The target is a DUF3783 domain-containing protein from Eubacteriales: MKETILLYNLDSAAIRNKIKFLCIQGGIHIRVVEKNQYDVPIGTLAFGKKEDMELYLRSESSEEKPSFNDPMLVFAGFTGQKLDQFLNAMRKQKIPKINLKAMLTEHNVKWDSMTLHDELAREHEAMNKK

The starting design is a 64-residue minibinder: DEEIIDEFFEFLRLLSKAFSEMLKRNGGGVDIEYLELLLEILVEYRKYFSEKFEEEFRRRRRRR

This is the structural model for those sequences.
């Protein structure tokens, strides 16, 4: 299984492209997640086929969907060692800290991006109060 | 002035490294998925540097 990164809401082209360069260098796949995909399970976003995602997208054309604007990264198929190596490479390239980061796990694989974001944002806010 | 030039050379260094690593993994071949990703990066950087150069041009034009 190939390592994959889901990238959310990184408005700086320079920073976004540095992450893309690191992915190319490491043989890592990267997928930019659009707001109309936030209700698709994150496991499907990381490894799913295009046709599987169409079942989740059909209702979006008639309604506004919840979204968020915080930068976020999801690491799918990474070992802990590979994740540490990638995070270190990000620091060496002077990429600013991205506060919301998670690994794809058996526990969150069926969560959508809104659910994951709410959990990560809550955890980050709790850390700042201490 | 020198900041935008430094950014441009850093971009060139990152591009060269990414292409070199891609070729090494494929034994000199090209992975189309990563080539497409590199092209996306080039388009975004072209827009970025065009904006930066226009800003510098306007700054110098003010002195005339």
């Amino acid at each position: 299984m190939k390592e994959t990164i889901l990238l959310y809401n990184l408005d700086s082209a320079a920073i976004r492209n540095k992450i893309k360069f690191l992915c190319i260098q490491g043989g890592i796949h990267i997928r930019v997640v659009e707001k109309n995909q936030y209700d698709v399970p994150i496991g499907t976003l990381a490894f799913g086929k295009k046709e599987d995602m169409e079942l989740y997208l059909r209702s979006e054309s008639s309604e506004e969907k919840p979204s968020f604007n915080d930068p976020m990264l999801v690491f799918a198929g990474f070992t802990g060692q590979k994740l540490d190596q990638f995070l270190n490479a990000m620091r060496k390239q002077k990429i600013p800290k991205i506060n919301l980061k998670a690994m794809l796990t058996e526990h969150n694989v069926k969560w959508d991006s809104m659910t994951l974001h709410d959990e990560l944002a809550r955890e980050h806010e709790a850390m700042n109060k201490k | 002035d020198e900041e935008i030039i430094d950014e441009f050379f850093e971009f060139l260094r990152l591009l060269s490294k990414a292409f070199s690593e891609m070729l090494k993994r494929n034994g000199g071949g090209v992975d189309i998925e990563y080539l497409e990703l590199l092209l996306e990066i080039l388009v975004e950087y072209r827009k970025y540097f065009s904006e930066k150069f226009e800003e510098e041009f306007r700054r110098r034009r003010r002195r005339r």

The site is a target helix and the stretch just after it. The binder's two helices close around the target's hydrophobic Phe21 and Ile24, with Arg16, Asn17 and Lys20 on one flank and exposed backbone around Gly27 on the other. All structures and shifts in binding described here are computed, not measured. Each round changes the incumbent, the best binder so far.

Round 1 combines L15F, K24E and L37I. In the binder, Leu15 rests on target Phe21, Leu37 lies against target Lys20 and Ile24, and Lys24 has no lasting contact. Carrying these changes, the binder forms a stronger predicted interaction than the starting design and becomes the incumbent. Phe15 stays on target Phe21, Ile37 meets target Ile24 and Ile30, and Glu24 remains uninvolved. Aromatic pairing or a better hydrophobic fit may help, but the effects cannot be separated.

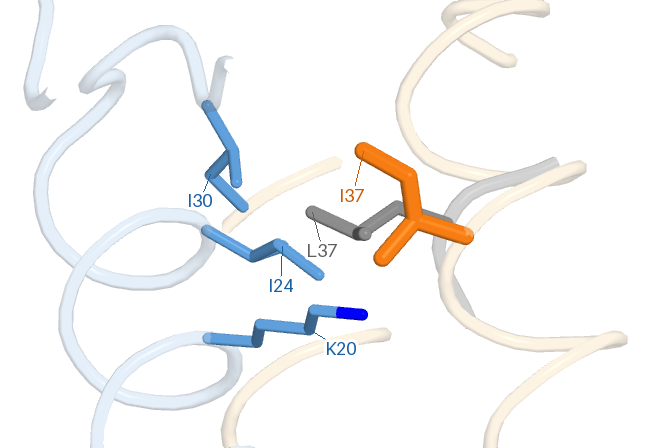
L37I beside target Lys20, Ile24 and Ile30, with the old side chain gray, the new one orange and target residues blue. Here and below, any dashes link polar atoms that lie close in one sampled model; the description keeps to bonds found in a majority of the models.

Round 2 brings A18S and Y45M. Binder Ala18 sits against target Phe21 and Ile24, and Tyr45 against target Asn17. This variant outperforms the incumbent in predicted binding, and both changes stay. Ser18 keeps alanine's packing while hydrogen-bonding to the target's Gln25 and Phe21 backbone. Met45 spreads across target Ala13, Ala14 and Asn17, and binder Glu44 and Tyr48 reach those alanines too. Either the small hydroxyl or the flexible methionine could be responsible.

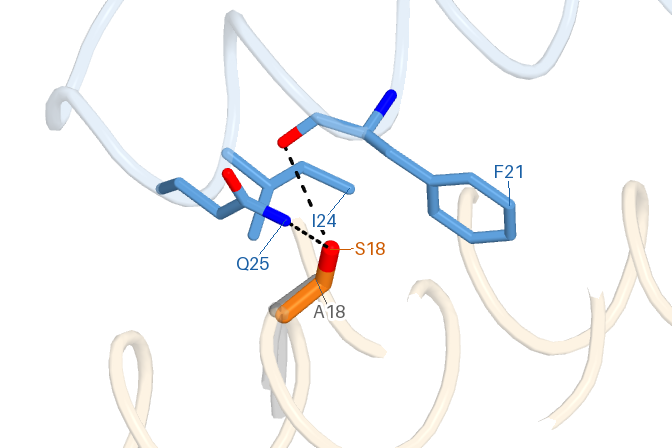
A18S with target Phe21, Ile24 and Gln25.

Round 3 tries D1M, Y34E and R60G. Only binder Tyr34 holds the target, covering its Ile24, Gly27 and Ile28 and hydrogen-bonding to the backbone of the latter two. Predicted binding comes out far weaker, so the incumbent stands. Glu34 merely grazes target Ile24, and binder Arg25 loses its bond to the target's Gln25 backbone. Positions 1 and 60 remain out of contact, making the missing tyrosine the likely cause.

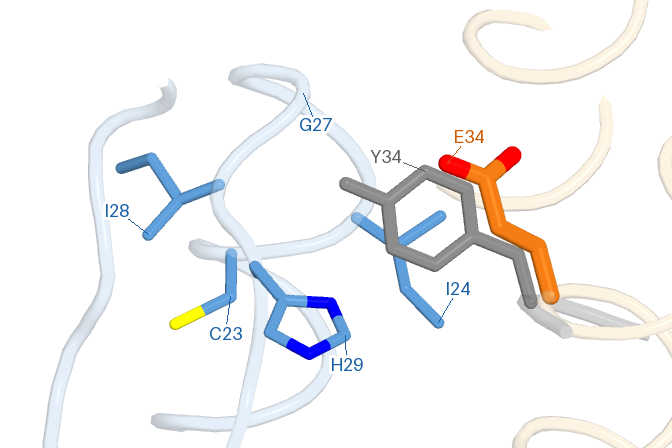
Y34E with target Ile24, Gly27 and Ile28.

Round 4 makes E10M, R25M and E33Q. Binder Arg25 bonds to the target's Gln25 backbone and rests on its Gly27, while Glu10 and Glu33 brush target Gln93 and His29, respectively. Modelled binding drops sharply, and the changes are discarded. Met10 loses touch and Gln33 stays marginal. Met25 still covers target Gly27, but its side chain cannot donate arginine's hydrogen bond, which plausibly contributes.

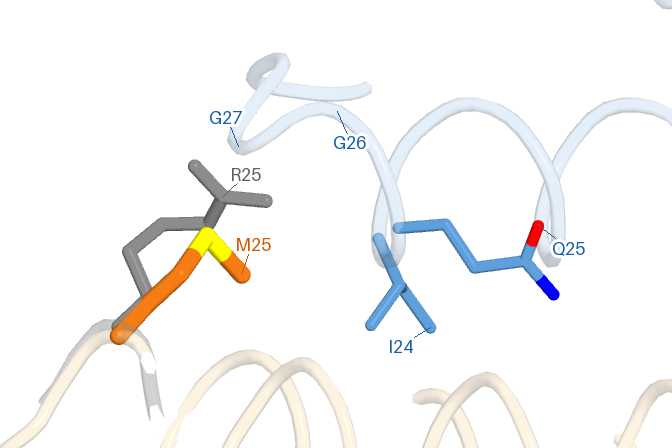
R25M with target Gln25, Gly26 and Gly27.

Round 5 tests E10N alone, replacing the glutamate that skims target Gln93. The change yields a tighter predicted binder, the new incumbent. Asn10 hydrogen-bonds to that glutamine, and the backbone of binder Leu14 gains a bond to target Gln25. The shorter, neutral amide seems better placed to pair with this polar edge.

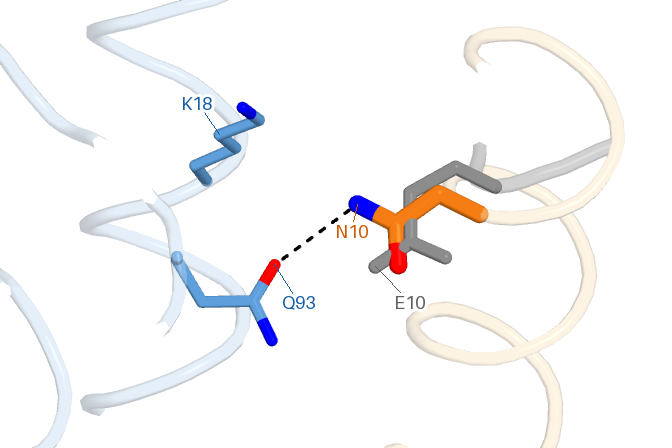
E10N with target Lys18 and Gln93.

Round 6 turns to L14I. Besides its backbone bond, binder Leu14 nestles against target Phe21 and Gln93. The change is computed to reduce affinity greatly and is dropped. Ile14 keeps only the Phe21 contact, binder Asn10 loses its hydrogen bond, and binder Ser18 loses its hold on the target's Ile24 and Phe21 backbone. Leucine's particular shape probably helps seat this helix, and isoleucine branches closer to the backbone.

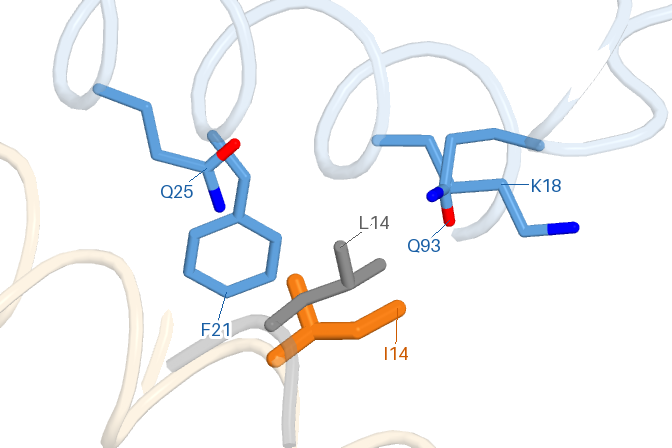
L14I with target Phe21, Gln25 and Gln93.

Round 7 pairs L14F with F15E, altering two binder residues that lean on target Phe21. Carrying both, the binder forms a far weaker predicted interaction than the incumbent, which stays. No reliable bound arrangement emerges, so there are no new contacts to read. Extra bulk at 14 or a charge beside the target's aromatic ring could each be at fault.

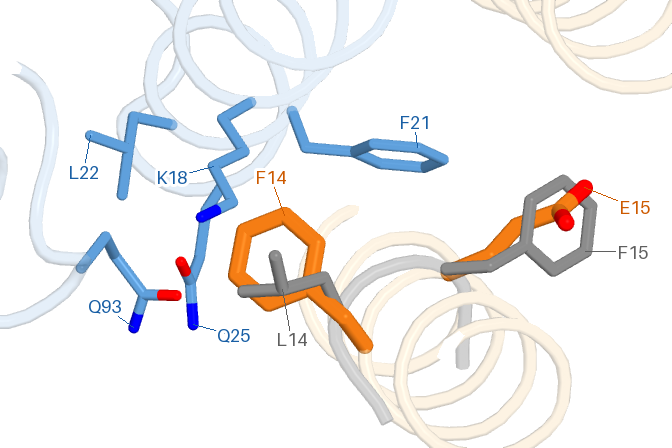
L14F and F15E with target Phe21, Gln25 and Gln93.

Round 8 combines F15W, E21L and E44Q. Binder Phe15 touches target Phe21, and binder Glu21 touches target Gln25. Glu44 makes a salt bridge to the target's Arg16, hydrogen-bonds to its Asn17 and contacts its Ala13. This variant underperforms the incumbent in predicted binding and is set aside. Trp15 and Leu21 keep their partners, but Gln44 only skims Arg16 and Asn17, and binder Asn10 and Leu14 lose their hydrogen bonds. Removing the charge at 44 is one likely cost.

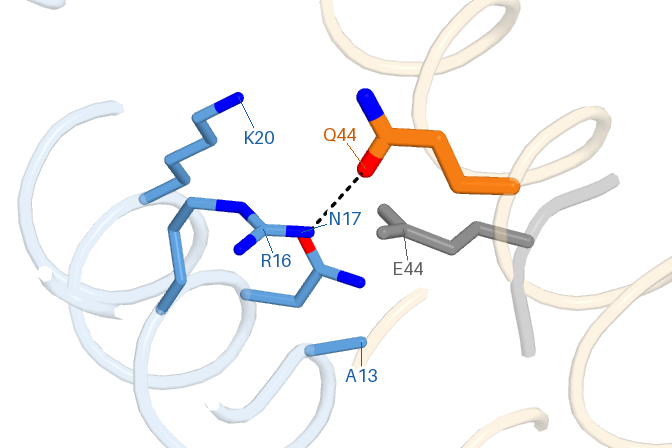
E44Q with target Ala13, Arg16 and Asn17.

Round 9 introduces S18P, where the binder's serine fits against target Phe21, Ile24 and Gln25. Predicted binding comes out far weaker, and serine stays. The complex cannot be modelled with confidence. Proline has no hydroxyl and no backbone NH, so it probably both removes serine's hydrogen bonds and distorts the first helix.

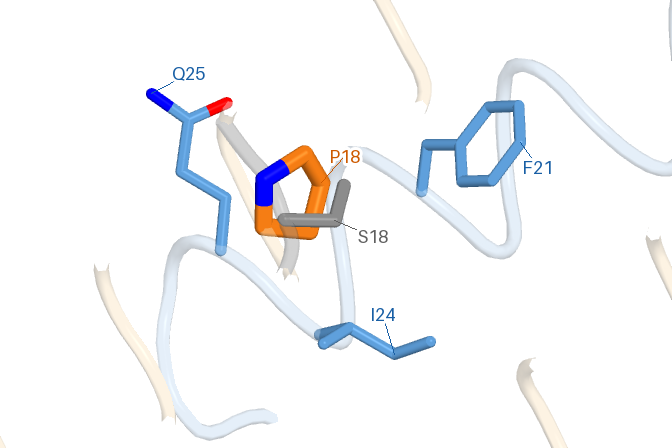
S18P with target Phe21, Ile24 and Gln25.

Round 10 makes I37N and E44D. Binder Ile37 lies on target Ile24 and Ile30, while Glu44 engages target Ala13, Arg16 and Asn17. Computed binding drops steeply, and neither is kept. Asn37 makes only glancing contacts, and Asp44 retains just the Asn17 bond. The first helix sheds contacts too, although binder Glu33 gains bonds to target His29 and Arg31. Asparagine may be too polar for the isoleucine patch, and aspartate too short for the salt bridge.

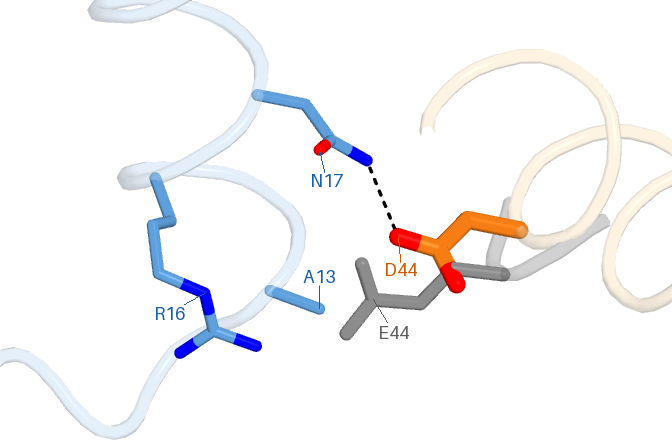
E44D with target Ala13, Arg16 and Asn17.

Round 11 tries E7Q, K17Y and E33D. Binder Lys17 rests on target Gln25, while Glu7 and Glu33 lightly touch target Ala14 and His29. The trio yields a much looser predicted binder and is discarded. Tyr17 still meets Gln25, but Gln7 and Asp33 lose contact, and binder Asn10 and Leu14 let go of target Gln93. The first helix may have shifted, though no single change can be blamed.

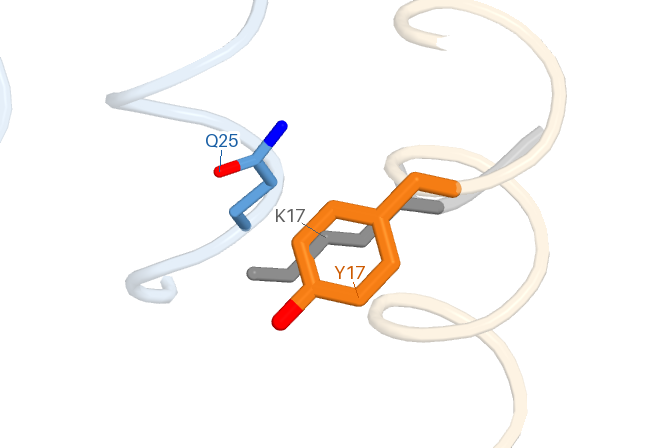
K17Y with target Gln25.

Round 12 tests I41F. Binder Ile41 is tucked among target Asn17, Lys20 and Phe21. The change is predicted to cut affinity severely, so isoleucine remains. The variant finds no convincing position on the target. Since both side chains are hydrophobic, the likely problem is a ring too large for this central space.

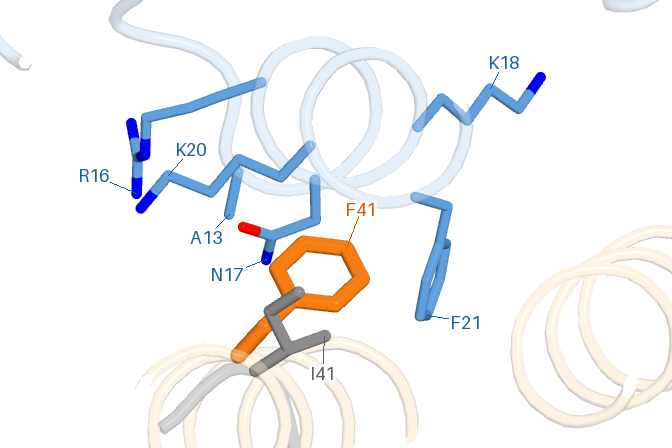
I41F laid onto the earlier design's pose, with target Asn17, Lys20 and Phe21.

Round 13 brings L14Y and R25Y. Binder Leu14 contacts target Phe21, Gln25 and Gln93, and binder Arg25 lies along target Gln25 to Gly27. With the two tyrosines, the binder forms a far weaker predicted interaction, and the incumbent holds. Its placement is too uncertain to assign contacts. Crowding at 14 and a lost hydrogen bond at 25 would both fit earlier rounds.

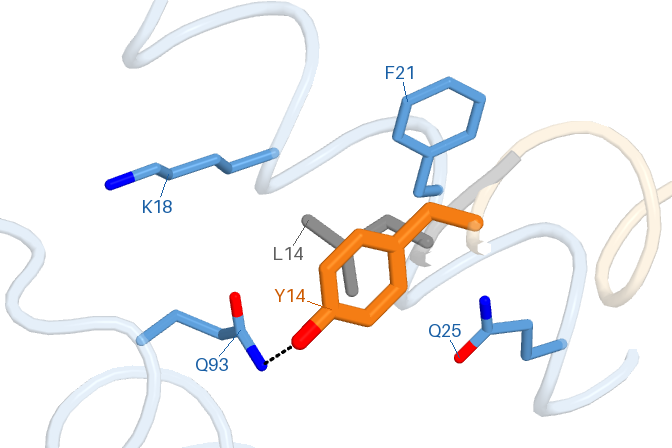
L14Y with target Phe21, Gln25 and Gln93.

Round 14 pairs Y34E with M45H. Binder Tyr34 grips the target's Ile24 and its backbone at Gly27 and Ile28, while Met45 covers target Ala13, Ala14 and Asn17. This variant falls far short of the incumbent in predicted binding and is dropped. Glu34 retains only Ile24, and His45 hydrogen-bonds to Asn17 but leaves the alanines. Suspicion again falls on losing the tyrosine, though that change is not isolated here either.

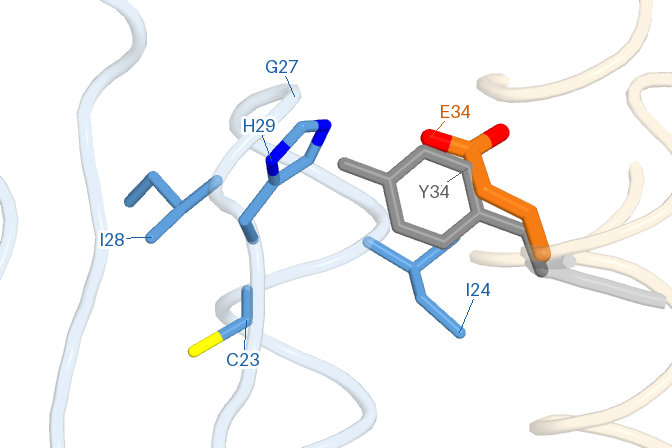
Y34E with target Ile24, Gly27, Ile28 and His29.

Round 15 combines E7L, M22E and I41T. Binder Glu7 and Met22 graze target Ala14 and Ile24, while Ile41 presses on target Asn17, Lys20 and Phe21. Modelled binding comes out far weaker, leaving the incumbent in place. There is no dependable complex to inspect. Threonine may underfill the central space, and Glu22 may put a charge near hydrophobic surface.

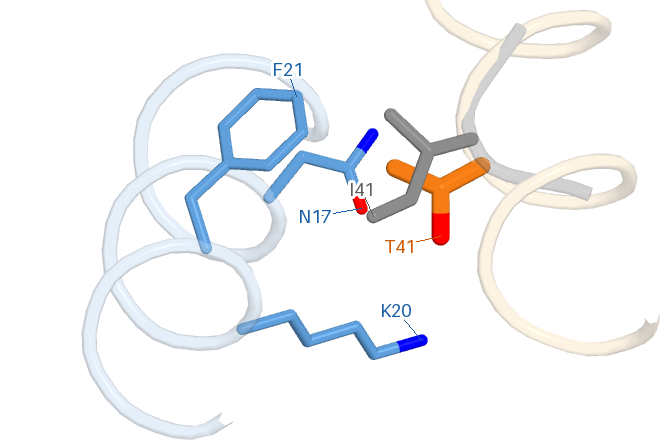
I41T laid onto the earlier design's pose, with target Asn17, Lys20 and Phe21.

Round 16 makes E7N and E33R, at binder glutamates that just reach target Ala14 and His29. Predicted binding drops sharply, and neither change is adopted. No trustworthy binding mode appears, and such faint original contacts do not explain the loss. One possibility is that reducing the binder's negative charge matters near a site bearing lysine and arginine.

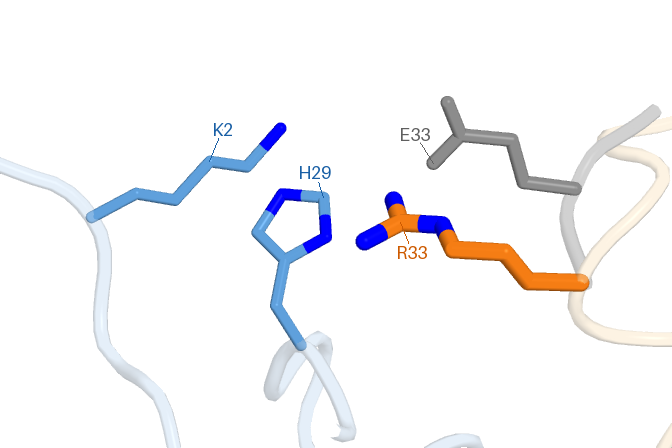
E33R laid onto the earlier design's pose, with target Lys2 and His29.

The best design is the one from round 5, carrying E10N, L15F, A18S, K24E, L37I and Y45M. Its interface is confidently modelled, and it is predicted to bind far better than the start: DEEIIDEFFNFLRLFSKSFSEMLERNGGGVDIEYLEILLEILVEMRKYFSEKFEEEFRRRRRRR

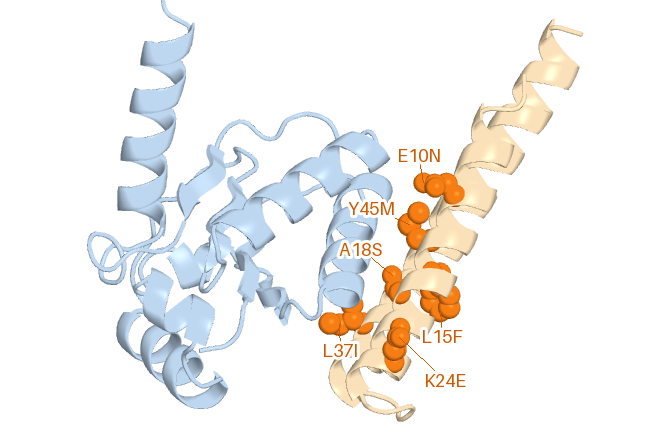
The whole final complex, with the target pale blue, the binder pale orange and side chains that differ from the start as orange spheres.

The predictions favor a closely fitted hydrophobic cradle around the target's Phe21 and Ile24, built from binder Phe11, Leu14, Phe15, Ile37, Leu38 and Ile41. Shape matters here, with the clearest evidence for leucine at 14 and isoleucine at 41. Binder position 18 suits a small residue, and serine adds hydrogen bonds without giving up packing.

Around that center, they favor polar groups with suitable reach. Binder Asn10 pairs with target Gln93 and is the only gain traced to a single change. Binder Arg25 and Tyr34 hydrogen-bond to exposed target backbone, and Glu44 bridges to target Arg16, while the flexible Met45 covers target Ala13 and Ala14. Support for these four comes from grouped changes and is less certain.

The predictions argue most directly against isoleucine at binder position 14, proline at 18 and phenylalanine at 41. More tentatively, they discourage aromatic rings at 14, charged or polar replacements in the cradle, and shortening or neutralizing Glu44. Even binder Glu7 and Glu33 deserve caution: they hardly touch the target, yet every variant that alters either is predicted to bind far more weakly.